The site on the antirestriction protein ArdR from Gammaproteobacteria posed a mixed chemical problem: aromatic side chains, strand backbone and charges of both signs lay close together, so an antibody had to cover nonpolar surface while satisfying the polar groups around it. All structures and outcomes described here came from computational prediction rather than measurement, and may not reflect real binding.

Target sequence: MTNLSETLRTTARKWRNANQDHRGGVVLIWQGAVYGWKDSLRDASDESPGVYAVNETDHIFIAEGGDEYNGAKCWVAAVLEN

Starting antibody Fv: VH: QVQLQQWGAGLLKPSETLSLTCGVYGESFDIYHWSWVRQPPGKRLEWIGEINYLGITNYHPSLKSRVTISLDMSKNQFSLNLTSVTAADTAVYFCARIDAAFEGAFDPWGQGTLVTVSS VL: DIQMTQSPSFVSASVGDRVTITCRASQGIKKNLAWYQQKPGKAPKLVIYAASNLLSGVPSRFSGSGSGTEFTLTISSLQPEDFATYYCQHVKFPSSFGQGTKLEIK

The two are predicted to dock like this:
């Protein structure tokens, strides 16, 4: 069984392997699919609450607060079961 | 390098179902999202909907009751079905790739298919 | 739904001119805005993504700016191949396009 954190990291690595001109930054994941990339962990208000961000060293963040119209208020480190 | 090619019937009668297929060539299908967009003659582009590589769809609310977008991973294809067509559905239909590297912008696009619904 | 309104609807200009096209969103969309060029009988081509990022291979005379509700596309010195219709797009769900700006040679 693959837990959520392992699934998110694997998903992000697959995307990065196919997009090697987009190094660094964060890979944005919604409902298990990559939909975006940003050059840094920034602009939480661009994303809906509950979006995951995975950086190049496999740290996972989640967009927290706000609402879908105004976007999230901040990025926080994701607390996921291992 | 990646190319999208479309096919399907271009002339329909009212109440028929529009059915188009987009084939993806030149790279892996399984990390991108896919969209259908239409352009009525002389009018603006209209987003129809999208499907991600996991099969999850989002449709424009005005079309949701009539539209189905489907994915065939084994053939590297995705399709559009639009039921109960009328003359208002006459348009050039495009498939497009939604690229996360371009923050959700569409690149590339298929060549377009004119679909005409007779009166 | 977020409505995208372009202005002007039509531009008549000469080679070498500076052209500015404006796109306005009915609600704030941050930088979730793309610009496309479309020539008659062809599919659109991506020019600018995320309001200001130039797609690789697009000439540097193209630039984009804006955030929130107001965006611009600028061509600093118009070339013959730039005569086309330009569309802005709000890229988030549900996506929508502006009505287009047709750029014609004077």
């Amino acid at each position: 069984m693959t837990n959520l954190s392992e699934t998110l990291r694997t998903t992000a690595r697959k995307w990065r392997n196919a997009n090697q001109d987009h190094r660094g930054g964060v890979v944005l994941i919604w409902q298990g699919a990559v939909y975006g990339w940003k050059d840094s962990l920034r602009d939480a208000s661009d994303e809906s609450p509950g979006v995951y961000a995975v950086n190049e060293t496999d740290h996972i963040f989640i967009a927290e607060g706000g609402d879908e119209y105004n976007g999230a208020k901040c990025w926080v480190a994701a607390v996921l079961e291992n | 390098q990646v190319q999208l090619q479309q096919w399907g019937a271009g002339l329909l009668k009212p109440s028929e179902t529009l059915s188009l297929t987009c084939g993806v060539y030149g790279e892996s299908f399984d990390i991108y999202h896919w969209s259908w967009v239409r352009q009525p003659p002389g009018k603006r582009l209209e987003w129809i909907g999208e499907i991600n590589y996991l099969g999850i769809t989002n449709y424009h609310p005005s079309l949701k009751s009539r539209v189905t977008i489907s994915l065939d991973m084994s053939k590297n294809q995705f399709s559009l079905n639009l039921t109960s067509v009328t003359a208002a559905d006459t348009a050039v239909y495009f498939c497009a790739r939604i690229d996360a590297a371009f923050e959700g912008a569409f690149d590339p696009w298929g060549q377009g298919t004119l679909v005409t619904v007779s009166s | 739904d977020i409505q995208m309104t372009q202005s002007p609807s039509f531009v008549s200009a000469s080679v070498g001119d500076r052209v500015t096209i404006t796109c306005r969103a009915s609600q704030g969309i941050k930088k979730n805005l793309a610009w496309y060029q479309q020539k008659p009988g062809k599919a659109p081509k991506l020019v600018i993504y995320a309001a200001s990022n130039l797609l690789s291979g697009v000439p540097s005379r193209f630039s984009g700016s804006g955030s929130g509700t107001e965006f611009t596309l600028t061509i600093s010195s118009l070339q013959p191949e730039d005569f086309a219709t330009y569309y802005c797009q709000h890229v988030k769900f549900p996506s929508s396009f502006g009505q287009g700006t047709k750029l014609e040679i004077k």

Numbering ran sequentially along each chain, and residues without a heavy-chain or light-chain label belonged to the target. Each variant was built on, and compared with, the best design so far, called the incumbent.

The variant with heavy-chain I56V and E103T was expected to bind far less avidly than the starting design. Heavy-chain Ile56 had only grazed Gln31, and heavy-chain Glu103 had grazed Trp37 and Arg42. The variant could not be placed reliably on the target, which such marginal contacts did not explain.

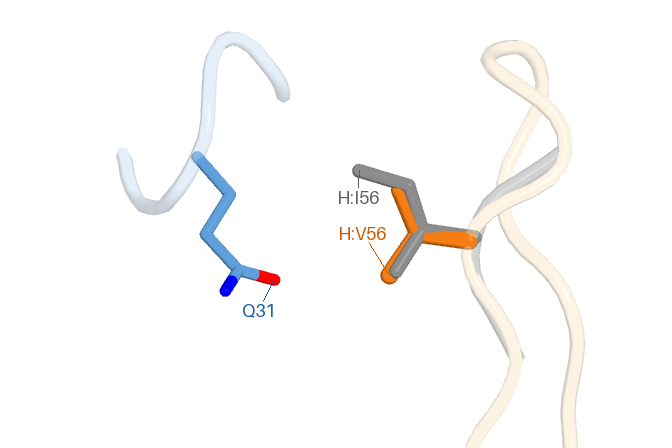
Heavy-chain I56V near Gln31, with the old side chain in gray, the new one in orange and the target in blue. Only one of the repeated predictions is pictured each time, with dashes for its possible hydrogen bonds; a bond that most other predictions lack is treated as absent in the text.

After heavy-chain Y53K and light-chain K30R, predicted binding was much worse. The tyrosine had rested against Ala33, while the original lysine had contacted Ser45 and Asp46 and hydrogen-bonded to the Ser45 backbone. No dependable binding mode emerged to show which substitution mattered.

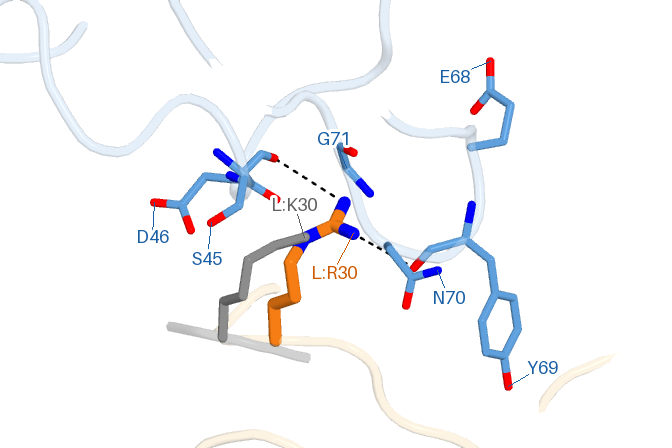
Light-chain K30R with Ser45, Asp46, Tyr69 and Asn70.

Heavy-chain Y53G with G104F sharply reduced modelled binding. One substitution removed the ring covering Ala33, and the other added a ring where glycine had made no lasting contact. Lost packing or crowding could have been responsible, but the position of the antibody was again uncertain.

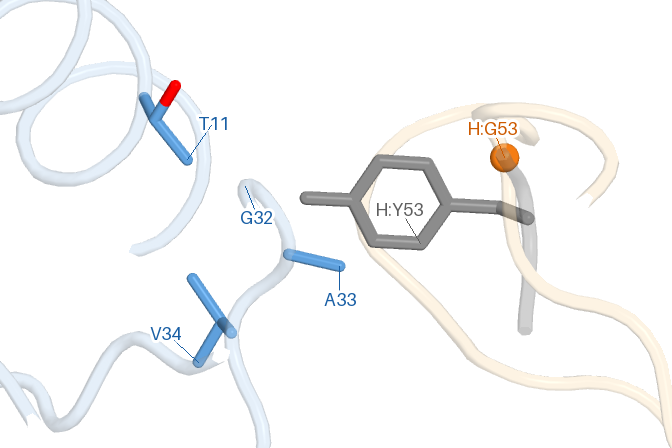
Heavy-chain Y53G with Thr11, Gly32, Ala33 and Val34.

Heavy-chain D30M and G104R were introduced together, and the computed outcome was essentially no change. Methionine gave up the aspartate's salt bridge to Lys14, while arginine lay against Tyr35 and heavy-chain Ile31 reached Trp15. Either the salt bridge contributed little or the new packing offset its loss. The starting design remained the incumbent.

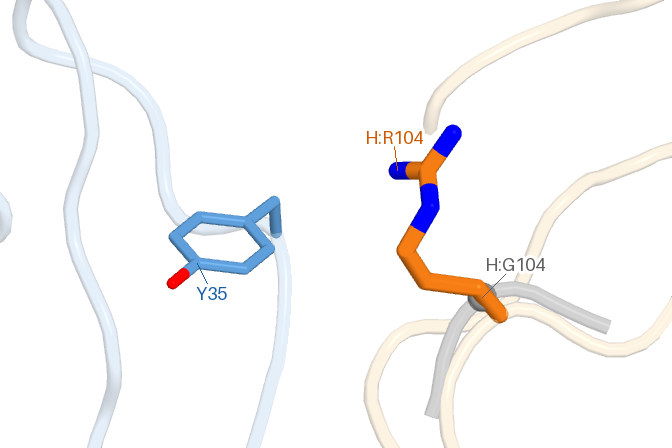
Heavy-chain G104R beside Tyr35.

By the model's reckoning, the variant with heavy-chain I98L and light-chain K92R was a far stronger binder. Leucine packed against Tyr35, where isoleucine had held no contact. Arginine, replacing a lysine that skimmed Tyr35, formed a salt bridge with Glu47. Heavy-chain Ile31 also gained Thr11, Trp15 and a backbone hydrogen bond to Val34, although heavy-chain His33 lost its own bond there. Leucine's different branching and arginine's longer reach plausibly both helped, and both were carried forward.

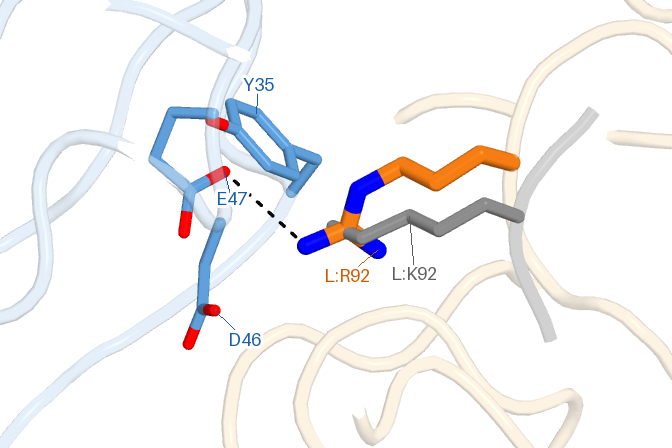
Light-chain K92R with Tyr35, Asp46 and Glu47.

With heavy-chain S28P and D99I, the antibody was predicted to bind much less readily than the new incumbent. Proline lost serine's faint contact with Lys14, and isoleucine, like aspartate, only brushed Tyr35. The salt bridge from light-chain Arg92 to Glu47 disappeared, suggesting an indirect effect on loop placement.

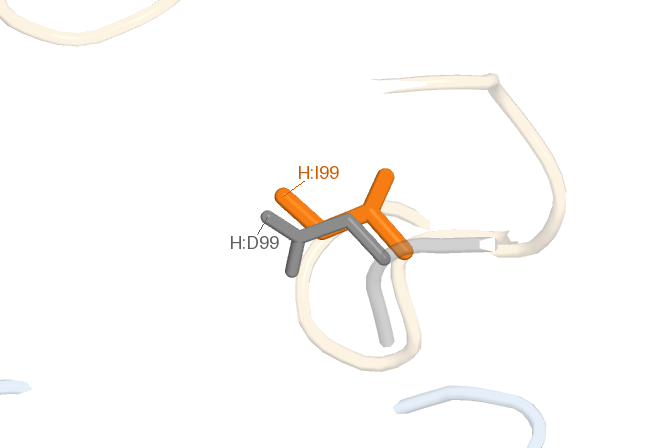
Heavy-chain D99I, with no target residue close enough to be drawn.

The binder carrying heavy-chain L54V and light-chain K30L was expected to bind far less avidly. The shorter valine left Gly32 and barely reached Gln31. The light-chain leucine still contacted Asp46, but offered that acidic residue no opposing charge. Either loss might have outweighed the new packing of light-chain Arg92 on Tyr35.

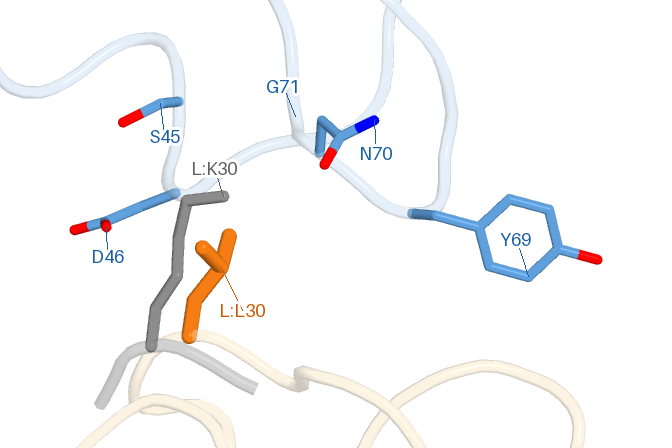
Light-chain K30L with Ser45, Asp46, Tyr69 and Asn70.

Following heavy-chain I31T and L98N, computed binding was far below that of the incumbent. Threonine kept Lys14 and Trp15 but lost Thr11 and the backbone bond to Val34, and asparagine withdrew from Tyr35. Heavy-chain His33 traded its bonds to the Trp30 and Ala33 backbone for one to Val34, and heavy-chain Glu103 approached the like-charged Glu47. Polar side chains seemed poorly suited to at least one of these two packing positions.

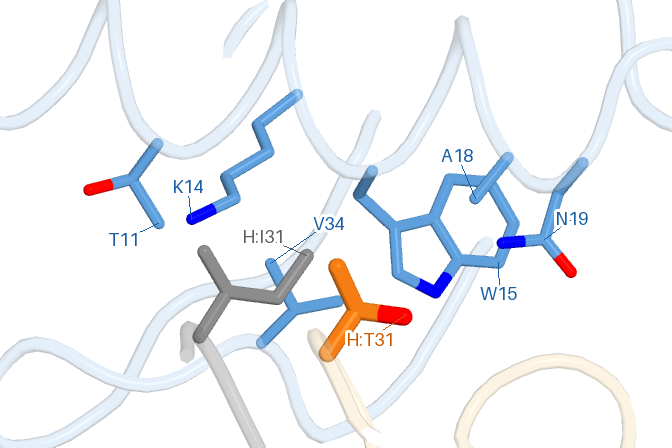
Heavy-chain I31T with Thr11, Lys14, Trp15 and Val34.

Heavy-chain Y53K combined with L98Y greatly reduced predicted binding. The original tyrosine had covered Ala33 and hydrogen-bonded to the Gly32 backbone, whereas lysine only skimmed Thr7, Thr11 and Gly32. Heavy-chain Leu54 also left Gly32. The new tyrosine preserved packing on Tyr35, so the visible damage centred on the lysine.

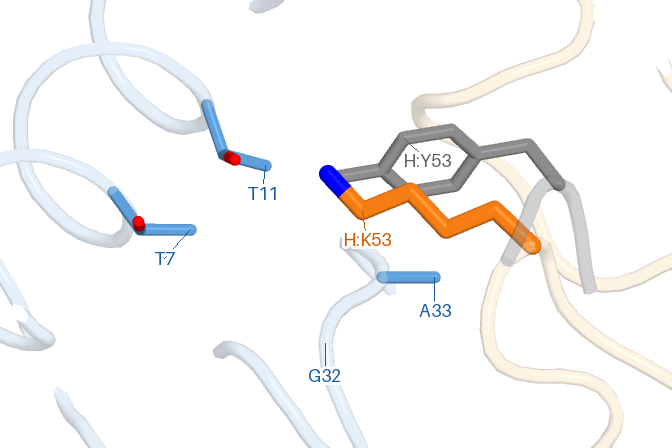
Heavy-chain Y53K with Thr7, Thr11, Gly32 and Ala33.

Heavy-chain I31V was paired with light-chain F93R, and the modelled outcome was an improvement. Valine, one carbon smaller, kept the packing on Thr11, Lys14 and Trp15 and the backbone bond to Val34. Arginine lightly touched Trp30 and Tyr35, where phenylalanine had made no stable contact. These small differences did not clearly account for the gain, but the variant became the incumbent.

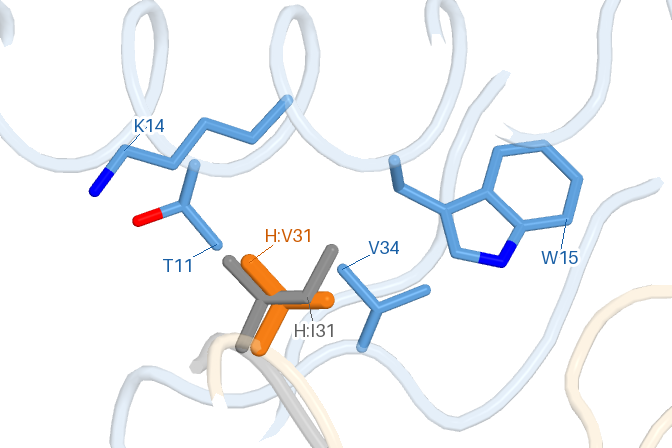
Heavy-chain I31V with Thr11, Lys14, Trp15 and Val34.

The model rated the heavy-chain Y53K and N58H variant a far weaker binder. Histidine kept asparagine's hydrogen bond to Gln31 and added packing on Trp30. Lysine retained tyrosine's bond to Thr11 but lost Gly32 and Ala33, while heavy-chain Val31 left Thr11 and heavy-chain Leu54 left Gly32. A flexible chain apparently could not replace a flat ring over these small residues.

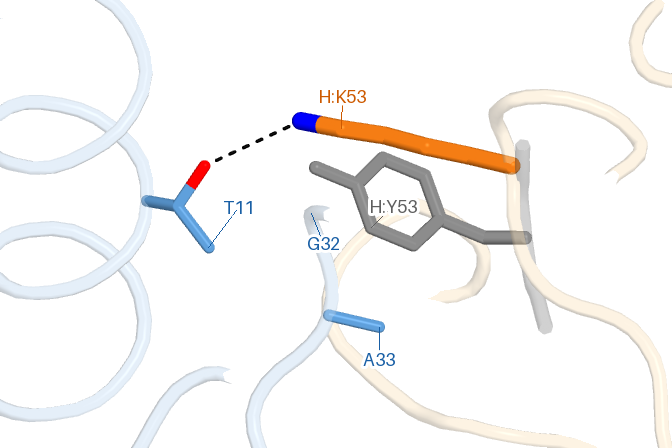
Heavy-chain Y53K with Thr11, Gly32 and Ala33.

With heavy-chain D99S and light-chain N32H, the antibody was predicted to bind more readily. Serine brushed Tyr35, where aspartate had no steady contact in the incumbent. Asparagine had hydrogen-bonded to Asp46, and histidine both bonded to that residue's backbone and packed against it. The added packing, or the removal of a negative charge facing a partly acidic site, may have outweighed a lost salt bridge between light-chain Lys30 and Asp43. Both substitutions were retained.

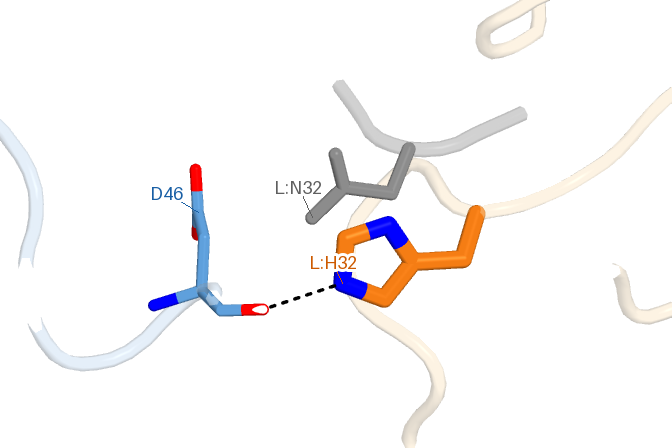
Light-chain N32H beside Asp46.

The variant with heavy-chain L98I and light-chain K30W was expected to bind less avidly than this incumbent. Restoring isoleucine removed the contact with Tyr35, supporting a role for leucine's shape. Tryptophan spread over Ser45, Asp46 and Asn70, but forfeited lysine's charge and its bond to the Ser45 backbone.

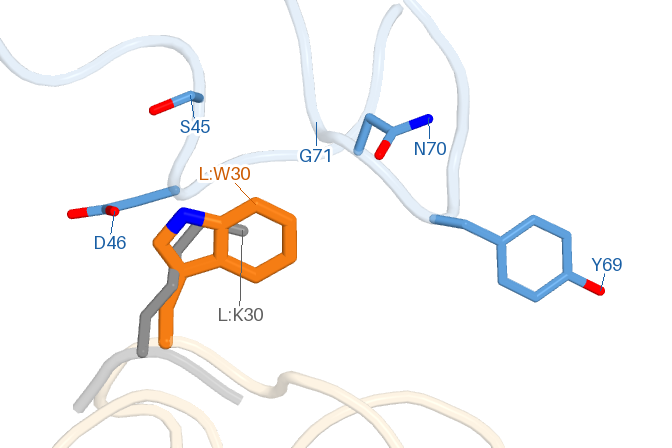
Light-chain K30W with Ser45, Asp46, Tyr69 and Asn70.

After heavy-chain Y32F and I56L, modelled binding was worse. Phenylalanine packed on Trp15 as tyrosine had, and leucine packed on Gln31 as isoleucine had. The contacts therefore left the decline unexplained.

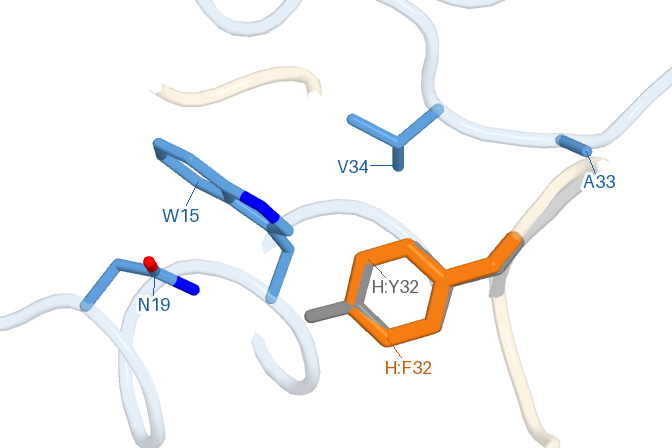
Heavy-chain Y32F with Trp15, Asn19, Ala33 and Val34.

Heavy-chain V31I and S99D, both returns to starting residues, steeply reduced computed binding. Isoleucine reproduced all of valine's contacts, and aspartate lost only serine's light touch on Tyr35. The contacts did not explain so large a decline, although a cost from the restored negative charge was plausible. At least one of these positions apparently mattered independently of its earlier light-chain partner.

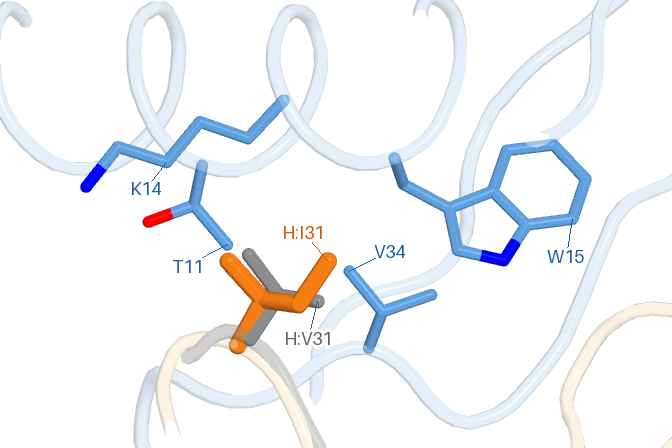
Heavy-chain V31I with Thr11, Lys14, Trp15 and Val34.

Heavy-chain A100S and G104R were made together, and the predicted outcome was a decline. Serine kept alanine's packing on Trp15, Val34, Tyr35 and Gly36, and added hydrogen bonds to Trp15 and the Trp37 backbone. Arginine packed on Tyr35, bonded to the Asp46 backbone and paired with Glu47, but lost glycine's backbone bond to Tyr35. The extra polar contacts may not have repaid that loss and the cost of shedding water.

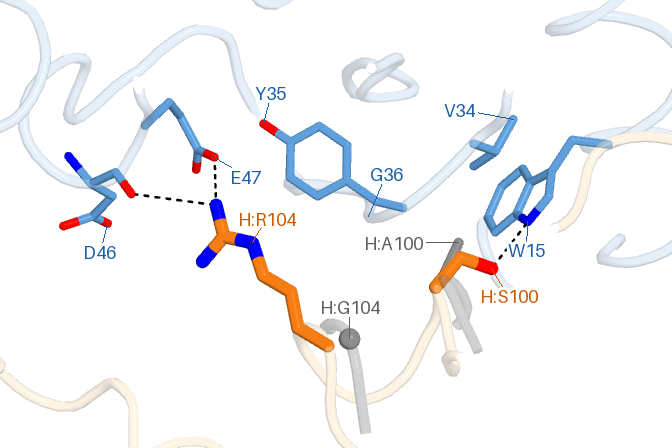
Heavy-chain A100S and G104R with Trp15, Val34, Tyr35, Gly36, Asp46 and Glu47.

By the model's estimate, the variant with heavy-chain A100T and light-chain R93V was a much weaker binder. Threonine hydrogen-bonded to Trp15 but lost Gly36, and heavy-chain Gly104 lost its backbone bond to Tyr35. Valine gave up arginine's slight contact with Trp30. A side chain larger than alanine may have displaced the loop from the strand.

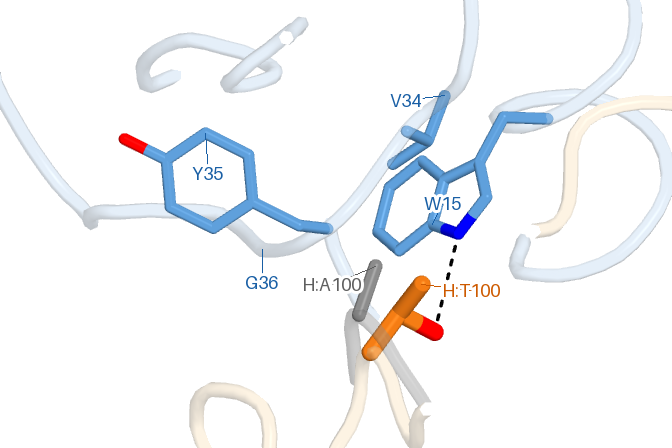
Heavy-chain A100T with Trp15, Val34, Tyr35 and Gly36.

With heavy-chain L54G and A101V, the antibody was predicted to bind less readily. Glycine abandoned Gly32, while valine packed on Trp15 and His22 at the expense of alanine's backbone bond to His22. Heavy-chain Tyr32 gained a bond to Trp15, but heavy-chain Ala100 left Val34 and heavy-chain Gly104 lost its bond to Tyr35, again suggesting a shifted loop.

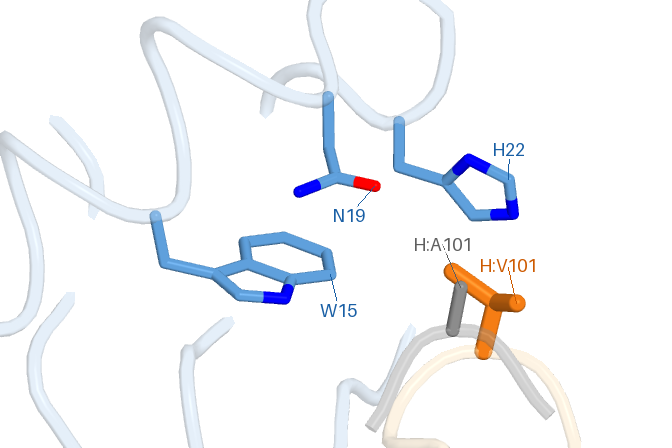
Heavy-chain A101V with Trp15, Asn19 and His22.

The best design overall carried heavy-chain I31V, I98L and D99S with light-chain N32H, K92R and F93R. It was predicted to bind far better than the starting antibody, with a confidently modelled interface.

Final antibody Fv: VH: QVQLQQWGAGLLKPSETLSLTCGVYGESFDVYHWSWVRQPPGKRLEWIGEINYLGITNYHPSLKSRVTISLDMSKNQFSLNLTSVTAADTAVYFCARLSAAFEGAFDPWGQGTLVTVSS VL: DIQMTQSPSFVSASVGDRVTITCRASQGIKKHLAWYQQKPGKAPKLVIYAASNLLSGVPSRFSGSGSGTEFTLTISSLQPEDFATYYCQHVRRPSSFGQGTKLEIK

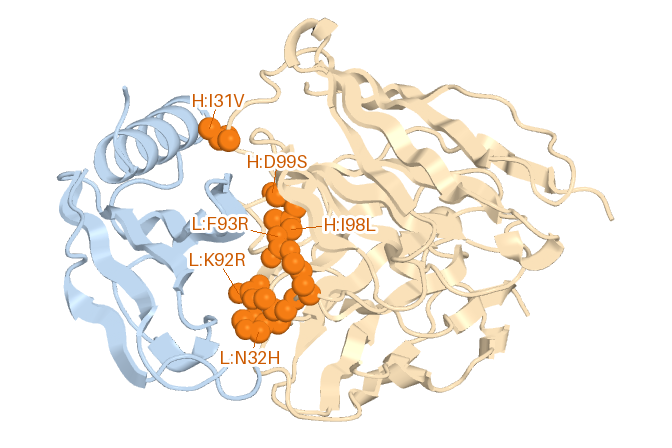
The final complex, with the target in pale blue, the antibody in pale orange and the substituted side chains as orange spheres.

Because substitutions came in pairs, preferences at single positions remained inferences. The predictions favored close backbone pairing with the target strand, through heavy-chain Val31 at Val34 and heavy-chain Gly104 at Tyr35. Compact nonpolar side chains covered the neighbouring surface: heavy-chain Val31 on Thr11, Lys14 and Trp15, heavy-chain Leu98 on Tyr35, and heavy-chain Ala100 between Trp15 and the strand. The stretch from Trp30 to Ala33 suited rings that also hydrogen-bonded, heavy-chain His33 and Tyr53, alongside heavy-chain Leu54. The acidic edge from Ser45 to Glu47 favored basic or hydrogen-bonding side chains, supplied by light-chain Lys30, His32 and Arg92.

The predictions argued against removing the ring at heavy-chain position 53, shortening heavy-chain Leu54, enlarging heavy-chain Ala100 or Ala101, and replacing light-chain Lys30. They favored a small, neutral residue at heavy-chain position 99. Added side-chain contacts brought no predicted benefit when backbone hydrogen bonds to the target were lost in exchange.